The target is a DUF2507 domain-containing protein from Gracilibacillus.

Target sequence: MGQKQTNVATILANLHSTNSGYDVLRYFCLPDMLGKEADMVLYMMGKNLARQSECATTQEIQEFFRHTGWGELLLTTEKRKGYQFILEGEVVQARIETIQAIEFYLESGFLAESLTMIDNNQYECFVDLKQDHAKLEVITSS

Starting binder sequence: MSYEERLERIRREAEESLERLIARGILTSEEDKEAFRAVGAFILAVKRGDKAVARRLIRERRAQ

In silico complex, binder last:
């Protein structure tokens, strides 16, 4: 495992929510165990979680994000061939500011697969990191 | 590096990642291995910011 991993003390000092245990597991323990391929595995885990959650609407996806503490998910564009979302909020900003090599592959895999199931159309999700939010671009193969 | 060179390099690295995950016992079932084959290269392209290659990999979707 590389030296780019955010240490536990930094997480505890900067992520002050009742979700400290989640952040330690999600952003330290999982990447540490999974190693170099963590991002790819997390994306697959997100897809599996979506299949177990079976969100039926974009509103249910947004509620899932709120309930799990993943952040505020805002739908900004809906087109025939895809969607654009923004992942934002105080916890997201804190994670972006705190965690070295921050990523959202668990979340993007969940979003892609949830929408695949809702629309019966194959999607994948791009993540573009910004200073205090992430753009999640959902695209189809066609 | 040319588009074709980037695409081929990403495919090769995804295969190397698959082999490492199998060797470490992280991917054991054929379902998990197939799931990785479907998305591994795509995620590598995304991590590198290579939208052109990422879109190509989605389009091809390993003819199945």
């Amino acid at each position: 495992m590389g030296q780019k991993q955010t240490n536990v003390a930094t997480i505890l000092a900067n992520l002050h929510s009742t979700n400290s245990g989640y952040d330690v597991l999600r952003y330290f323990c999982l990447p540490d165990m999974l190693g170099k391929e963590a991002d790819m595995v997390l994306y697959m885990m997100g897809k599996n979680l979506a299949r177990q959650s079976e969100c039926a609407t974009t509103q249910e996806i947004q509620e899932f994000f709120r309930h799990t503490g993943w952040g505020e998910l805002l739908l900004t564009t809906e087109k025939r061939k895809g969607y654009q979302f923004i992942l934002e909020g105080e916890v997201v900003q804190a994670r972006i500011e705190t965690i070295q090599a921050i990523e959202f592959y668990l979340e993007s895999g969940f979003l892609a697969e949830s929408l695949t199931m809702i629309d019966n159309n194959q999607y994948e999700c791009f993540v573009d990191l910004k200073q205090d939010h992430a753009k999640l671009e959902v695209i189809t193969s066609s | 590096m040319s588009y074709e060179e980037r695409l081929e390099r990403i495919r090769r690295e995804a295969e190397e990642s698959l082999e490492r995950l199998i060797a470490r016992g992280i991917l054991t079932s054929e379902e998990d291995k197939e799931a990785f084959r479907a998305v591994g290269a795509f995620i590598l392209a995304v991590k590198r910011g290579d939208k052109a290659v990422a879109r190509r990999l989605i389009r091809e979707r390993r003819a199945q």

Every statement about binding here is a prediction from a modelled interface, with structures and outcomes alike computed rather than measured.

## Mutant 1: positions 21 and 36

The binder takes L21→R in helix 1 and F36→I in helix 2, and the model finds it far less likely to bind. Originally, L21 rests against target E37 and V41, while F36 covers target M40 and M44. The mutant cannot be placed reliably, so its contacts are unknown. Adding charge and removing a ring may each disturb this largely nonpolar patch. The starting sequence remains the working design.

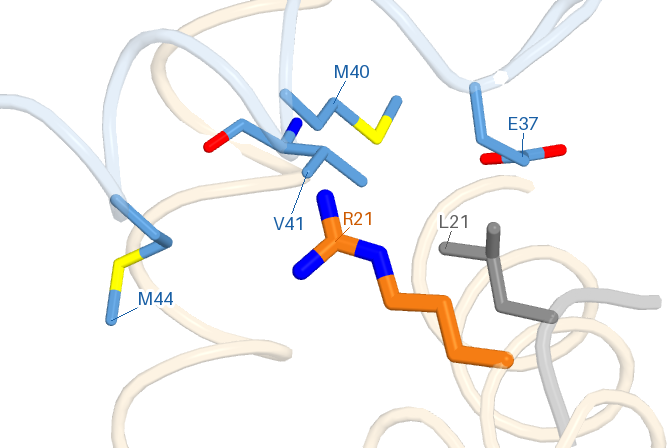
L21→R near target E37, M40, V41 and M44, with the old side chain gray, the new one orange and target residues blue. The close-ups each come from a single predicted structure, whose polar contacts are dashed; the discussion ignores those that don't recur across predictions.

## Mutant 2: position 21

On its own, L21→F makes predicted binding far less likely. Phenylalanine meets the same target residues as leucine, E37 and V41. Packing grows elsewhere, but binder S17 loses its hydrogen bond to target E37. The ring may be too bulky to let helix 1 sit as before, and the leucine stays.

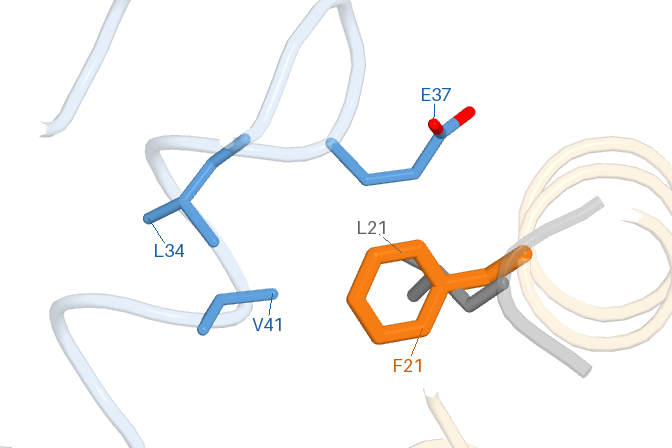
L21→F beside target L34, E37 and V41.

## Mutant 3: position 46

With V46→D in helix 2, the design is more likely to bind, by the model. Valine simply lies against target Y105 and F126. Aspartate keeps the F126 contact and forms hydrogen bonds to target Y105 and the backbone of V127. The backbone of binder K47 also gains a hydrogen bond to Y105. A carboxylate is costly to remove from water, but these polar partners probably repay that cost. D46 enters the working design.

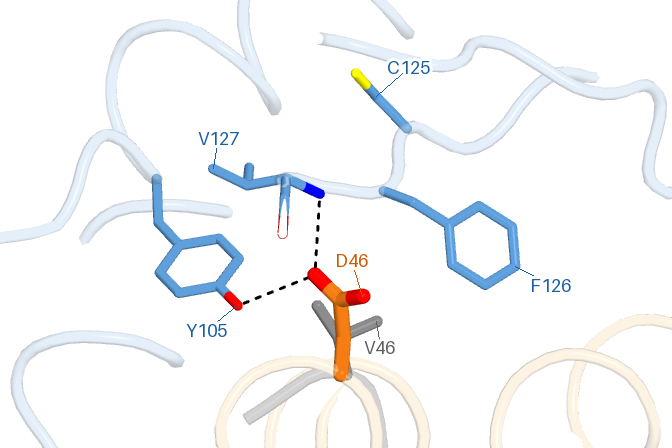
V46→D among target Y105, C125, F126 and V127.

## Mutant 4: positions 42, 47 and 62

Combining F42→P and K47→R in helix 2 with R62→L in helix 3 leaves the predicted chance of binding about the same. F42 spans target Y43, E124, C125 and F126, whereas proline only grazes F126. R47 preserves the salt bridge to target D39 and adds hydrogen bonds to the backbone of A101 and I102. Either residue at 62 touches target S141. Gains at 47 may offset losses at 42, though the combination cannot establish that. None is kept.

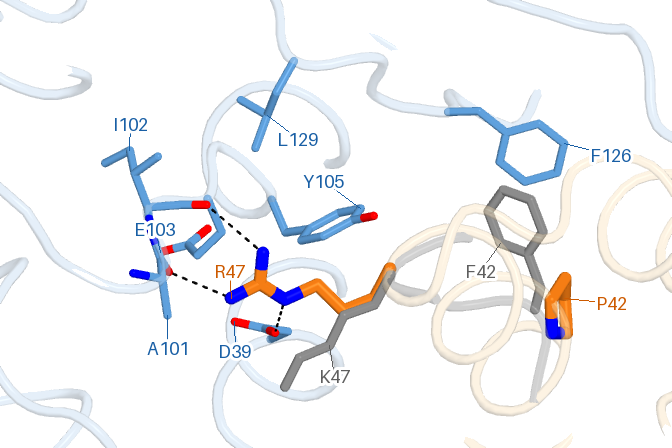
K47→R and F42→P with target D39, A101, I102, Y105 and F126.

## Mutant 5: positions 24 and 32

The pair R24→H in helix 1 and D32→M in helix 2 is far less likely to bind in the model. R24 donates hydrogen bonds to the target backbone at M33 and L34, while the shorter histidine finds no lasting contact. Position 32 only brushes target M44, before and after. Losing the arginine's reach is a plausible cause, although it is not tested alone. Both mutations are dropped.

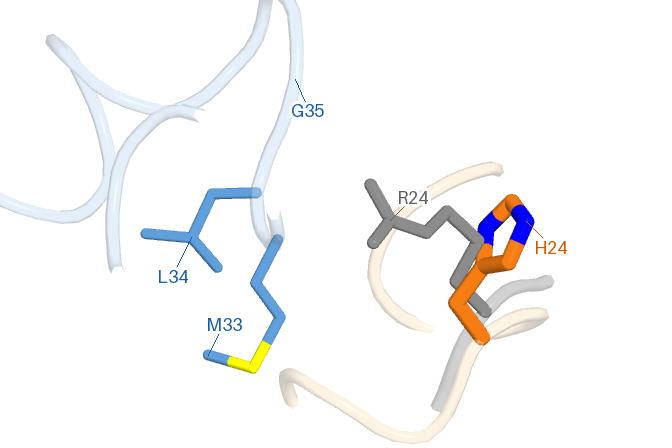
R24→H next to target M33, L34 and G35.

## Mutant 6: position 46

After D46→Y in helix 2, the model rates binding as far less likely. Tyrosine lies against target Y105, F126 and V127 and still bonds to the V127 backbone. However, target Y105 loses its hydrogen bonds to both position 46 and the backbone of binder K47. The site seems to prefer a compact polar group to extra aromatic surface, and D46 is retained.

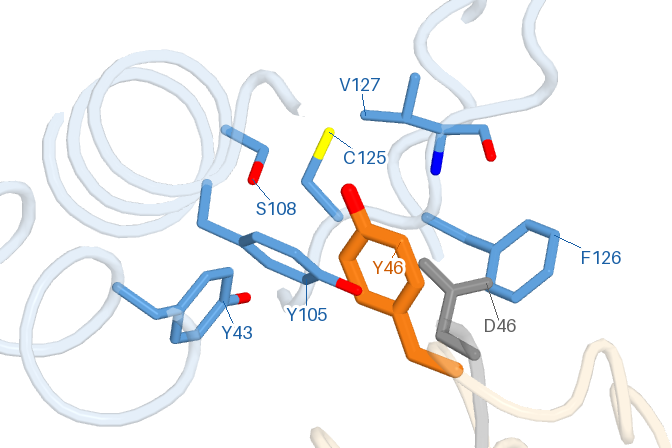
D46→Y among target Y43, Y105, F126 and V127.

## Mutant 7: positions 17, 21 and 51

This mutant carries S17→K and L21→R in helix 1 and K51→L in helix 3, and is predicted to be far less likely to bind. In the working design, S17 hydrogen-bonds to target E37, L21 touches E37 and V41, and K51 leans on F126. No dependable arrangement emerges for the mutant, which is discarded. Sharing L21→R with mutant 1 makes that mutation a suspect without isolating it.

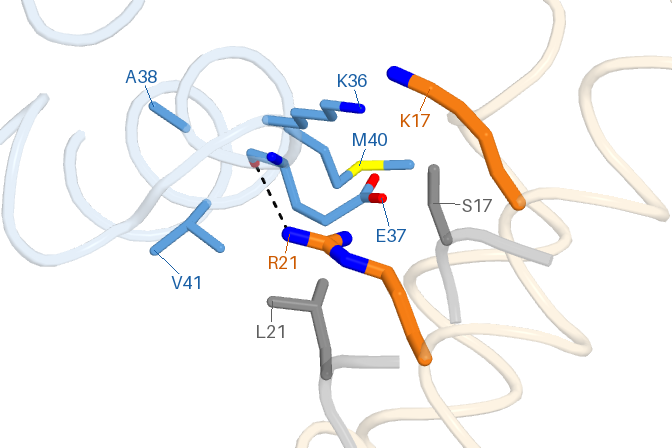
L21→R and S17→K near target K36, E37, M40 and V41.

## Mutant 8: positions 43 and 51

Together, I43→V in helix 2 and K51→R in helix 3 make binding more likely, by the model. The smaller valine keeps isoleucine's contacts with target D39, M40, Y43 and Y105. Arginine stays against target F126 and adds a salt bridge to E137. Either an easier fit or the charge pair could explain the gain. Both mutations join the working design.

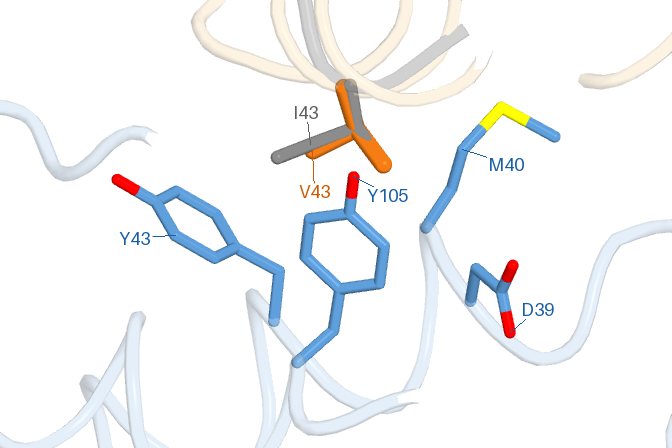
I43→V against target D39, M40, Y43 and Y105.

## Mutant 9: position 51

Reversing a helix 3 charge with R51→D leaves the design about as likely to bind in the model. The salt bridge to target E137 disappears, and contact with F126 becomes marginal. The bridge therefore looks dispensable, which cautions against crediting it for the previous gain. The working design keeps R51.

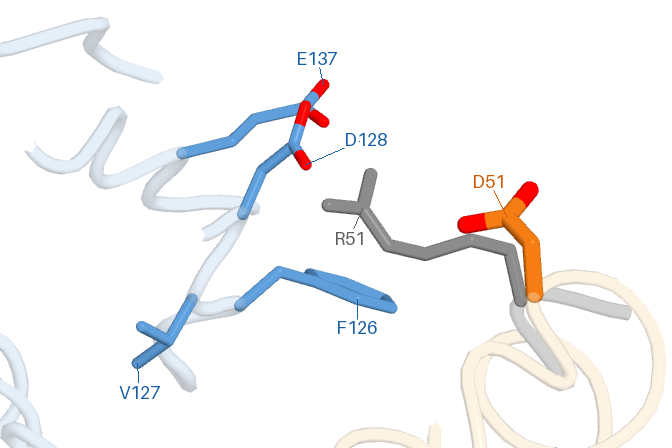
R51→D near target F126, D128 and E137.

## Mutant 10: positions 46, 51 and 62

When D46→A in helix 2 accompanies R51→D and R62→L in helix 3, predicted binding becomes less likely. Alanine still touches target F126 but cannot make aspartate's hydrogen bonds to Y105 and V127. D51 gives up the bridge to target E137, and L62 touches target Q122 and S141 without the hydrogen bond to S141. Since R51→D alone changes little, suspicion falls on the other two, especially D46→A. The set is not adopted.

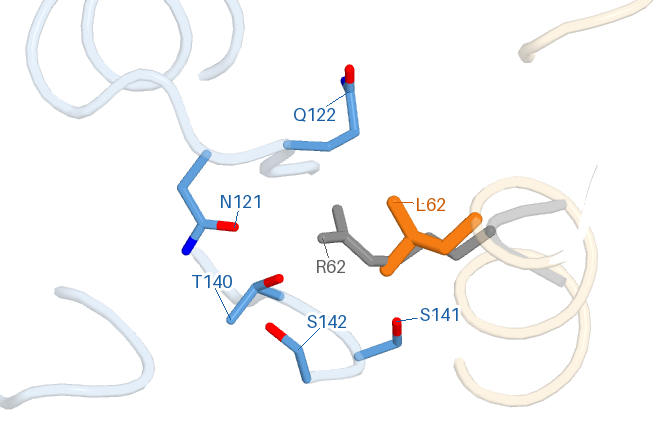
R62→L beside target Q122, T140 and S141.

## Mutant 11: positions 42, 51 and 54

F42→P in helix 2, with R51→D and A54→V in helix 3, gives a design the model considers far less likely to bind. The binder sits differently: positions 51 and 54 leave target F126, while P42 meets Y43, C125 and F126. Proline can distort a helix, and valine may crowd the space alanine fits. Because F42→P is tolerated in mutant 4, the surrounding sequence probably matters. The working design is unchanged.

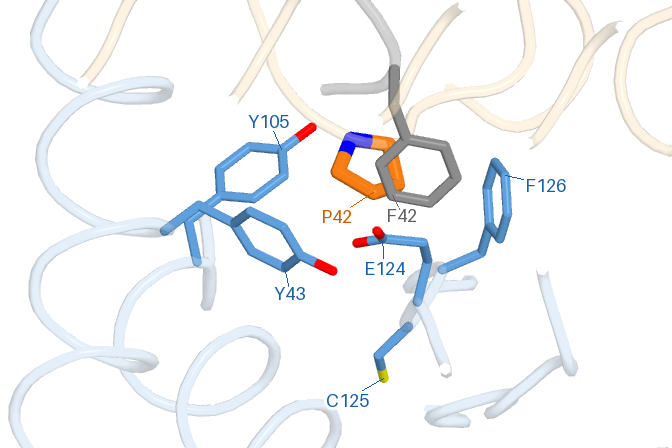
F42→P with target Y43, Y105, C125 and F126.

## Mutant 12: positions 26, 42 and 58

The mutations are I26→K in a loop, F42→S in helix 2 and I58→W in helix 3, and modelled binding is far less likely. Beforehand, I26 touches target L34, F42 reaches from target Y43 to F126, and I58 rests on target E124, I139 and S141. The model finds no trustworthy placement afterward. Three hydrophobic side chains change at once, so blame cannot be assigned, and all three mutations are rejected.

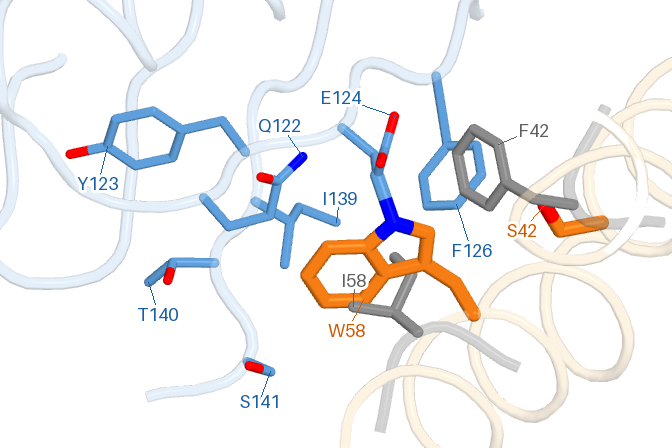
I58→W and F42→S near target E124, F126, I139 and S141.

## Mutant 13: position 61

R61→N in helix 3 makes little difference to the predicted likelihood of binding. Arginine forms a salt bridge with target E124, while asparagine has no stable partner. Charge pairs open to water often contribute little, which may be the case here. R61 stays.

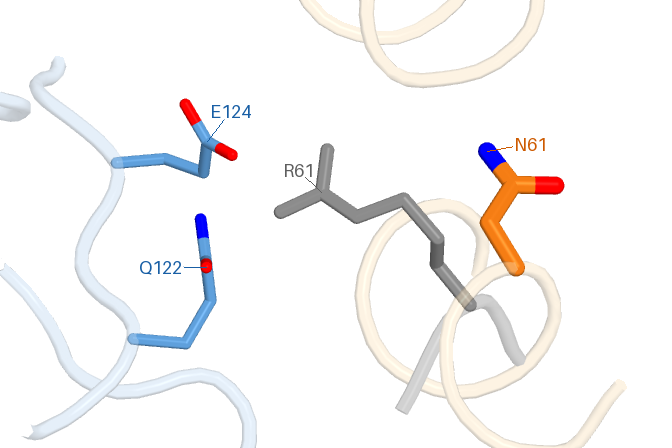
R61→N beside target Q122 and E124.

## Mutant 14: position 42

Adding a hydroxyl through F42→Y in helix 2 makes the design less likely to bind, according to the model. The ring still meets target Y43, E124 and F126, and it trades packing against C125 for hydrogen bonds to the backbone of C125 and F126. These contacts do not readily explain the decline, though burying the hydroxyl may cost more than its bonds return. Phenylalanine is kept.

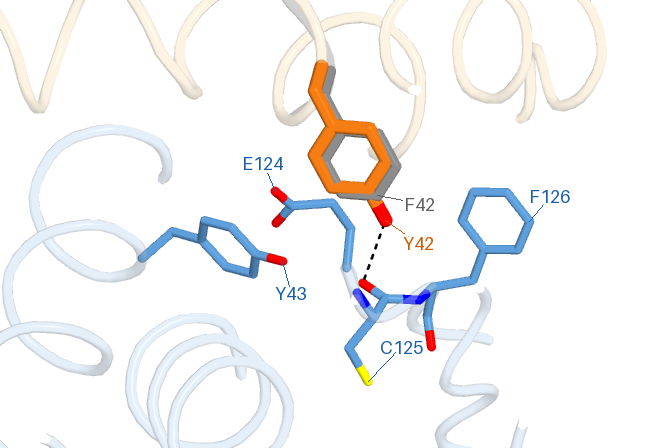
F42→Y among target Y43, E124, C125 and F126.

## Mutant 15: position 61

With R61→H in helix 3, the model sees binding as about equally likely. Like asparagine, histidine loses the salt bridge to target E124 and holds no contact in its place. The agreement between the two replacements suggests that this bridge matters little. The working design continues with arginine.

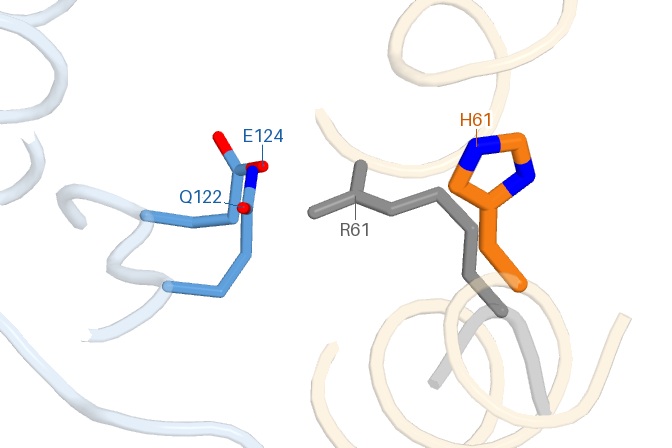
R61→H beside target Q122 and E124.

## Mutant 16: position 20

The predicted chance of binding holds roughly steady after R20→I in helix 1. Arginine pairs with target E37 but also lies close to the positive target K36. Isoleucine simply rests against E37. Removing an attraction and a repulsion together may cancel out, and the mutation is not carried forward.

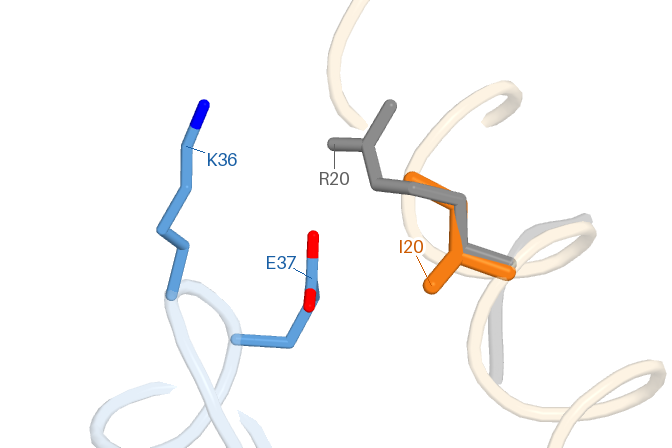
R20→I next to target K36 and E37.

## Mutant 17: positions 43, 46 and 47

Three helix 2 mutations, V43→I, D46→A and K47→R, leave the design far less likely to bind, by the model. Position 43 keeps its partners, but A46 loses the hydrogen bonds to target Y105 and V127. R47 retains the bridge to target D39 while leaving Y105, and it lacks the bonds to A101 and I102 seen in mutant 4. A weakened network around Y105 is a reasonable inference. None of the three is retained.

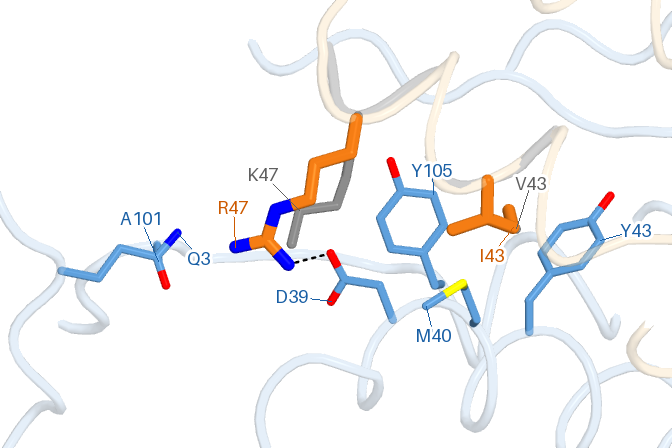
V43→I and K47→R with target D39, M40, Y43 and Y105.

## Mutant 18: positions 21, 40 and 48

L21→V in helix 1 comes with G40→A and R48→Y in helix 2, and the model finds the result more likely to bind. V21 keeps target E37 but releases V41, and binder F36 now reaches both. A40 settles against target M40, which glycine hardly reaches. Neither residue at 48 holds a target contact.

The smaller valine may make room for F36, while alanine adds a methyl group and generally stabilizes helices relative to glycine. No mutation can be credited alone. The gain comes despite losing the hydrogen bond between the binder K47 backbone and target Y105, so that bond appears optional. All three mutations are kept.

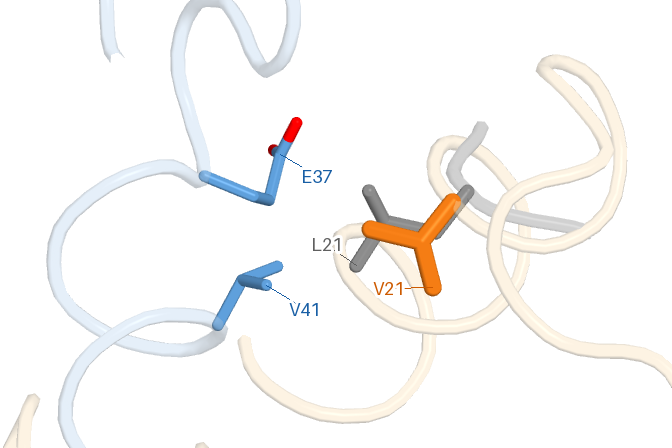
L21→V beside target E37 and V41.

## What the target wants

Mutant 18 is the best design overall and, by the model, far more likely to bind than the start. It carries L21→V, G40→A, I43→V, V46→D, R48→Y and K51→R.

Final binder sequence: MSYEERLERIRREAEESLERVIARGILTSEEDKEAFRAVAAFVLADKYGDRAVARRLIRERRAQ

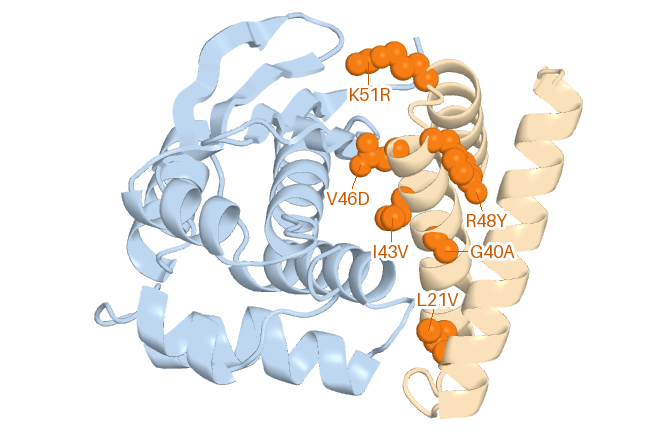
The final complex, with the target pale blue, the binder pale orange and side chains that differ from the start as orange spheres.

The predictions favor a mostly hydrophobic face on binder helix 2. F36, V39, A40 and V43 cover the target helix around M40, Y43 and M44, while F42 links Y43 to the strand at E124 to F126. Within this face, the clearest preference is for aspartate at 46, bonded to target Y105 and the V127 backbone. Valine and tyrosine do worse there, as do both combinations containing alanine. At 42, phenylalanine is favored over tyrosine, and proline is risky.

Around that core, the favored design has a modest aliphatic residue at 21, a long hydrogen-bond donor at 24 reaching the target backbone at M33, a positive residue at 47 facing target D39, and isoleucine at 58 against target I139. Most of these are tested only in combination. The predictions argue against phenylalanine at 21, and probably arginine too. They are largely indifferent to the individual salt bridges from binder positions 20, 51 and 61, and appear to reward a good fit of size and polarity more than added contacts alone.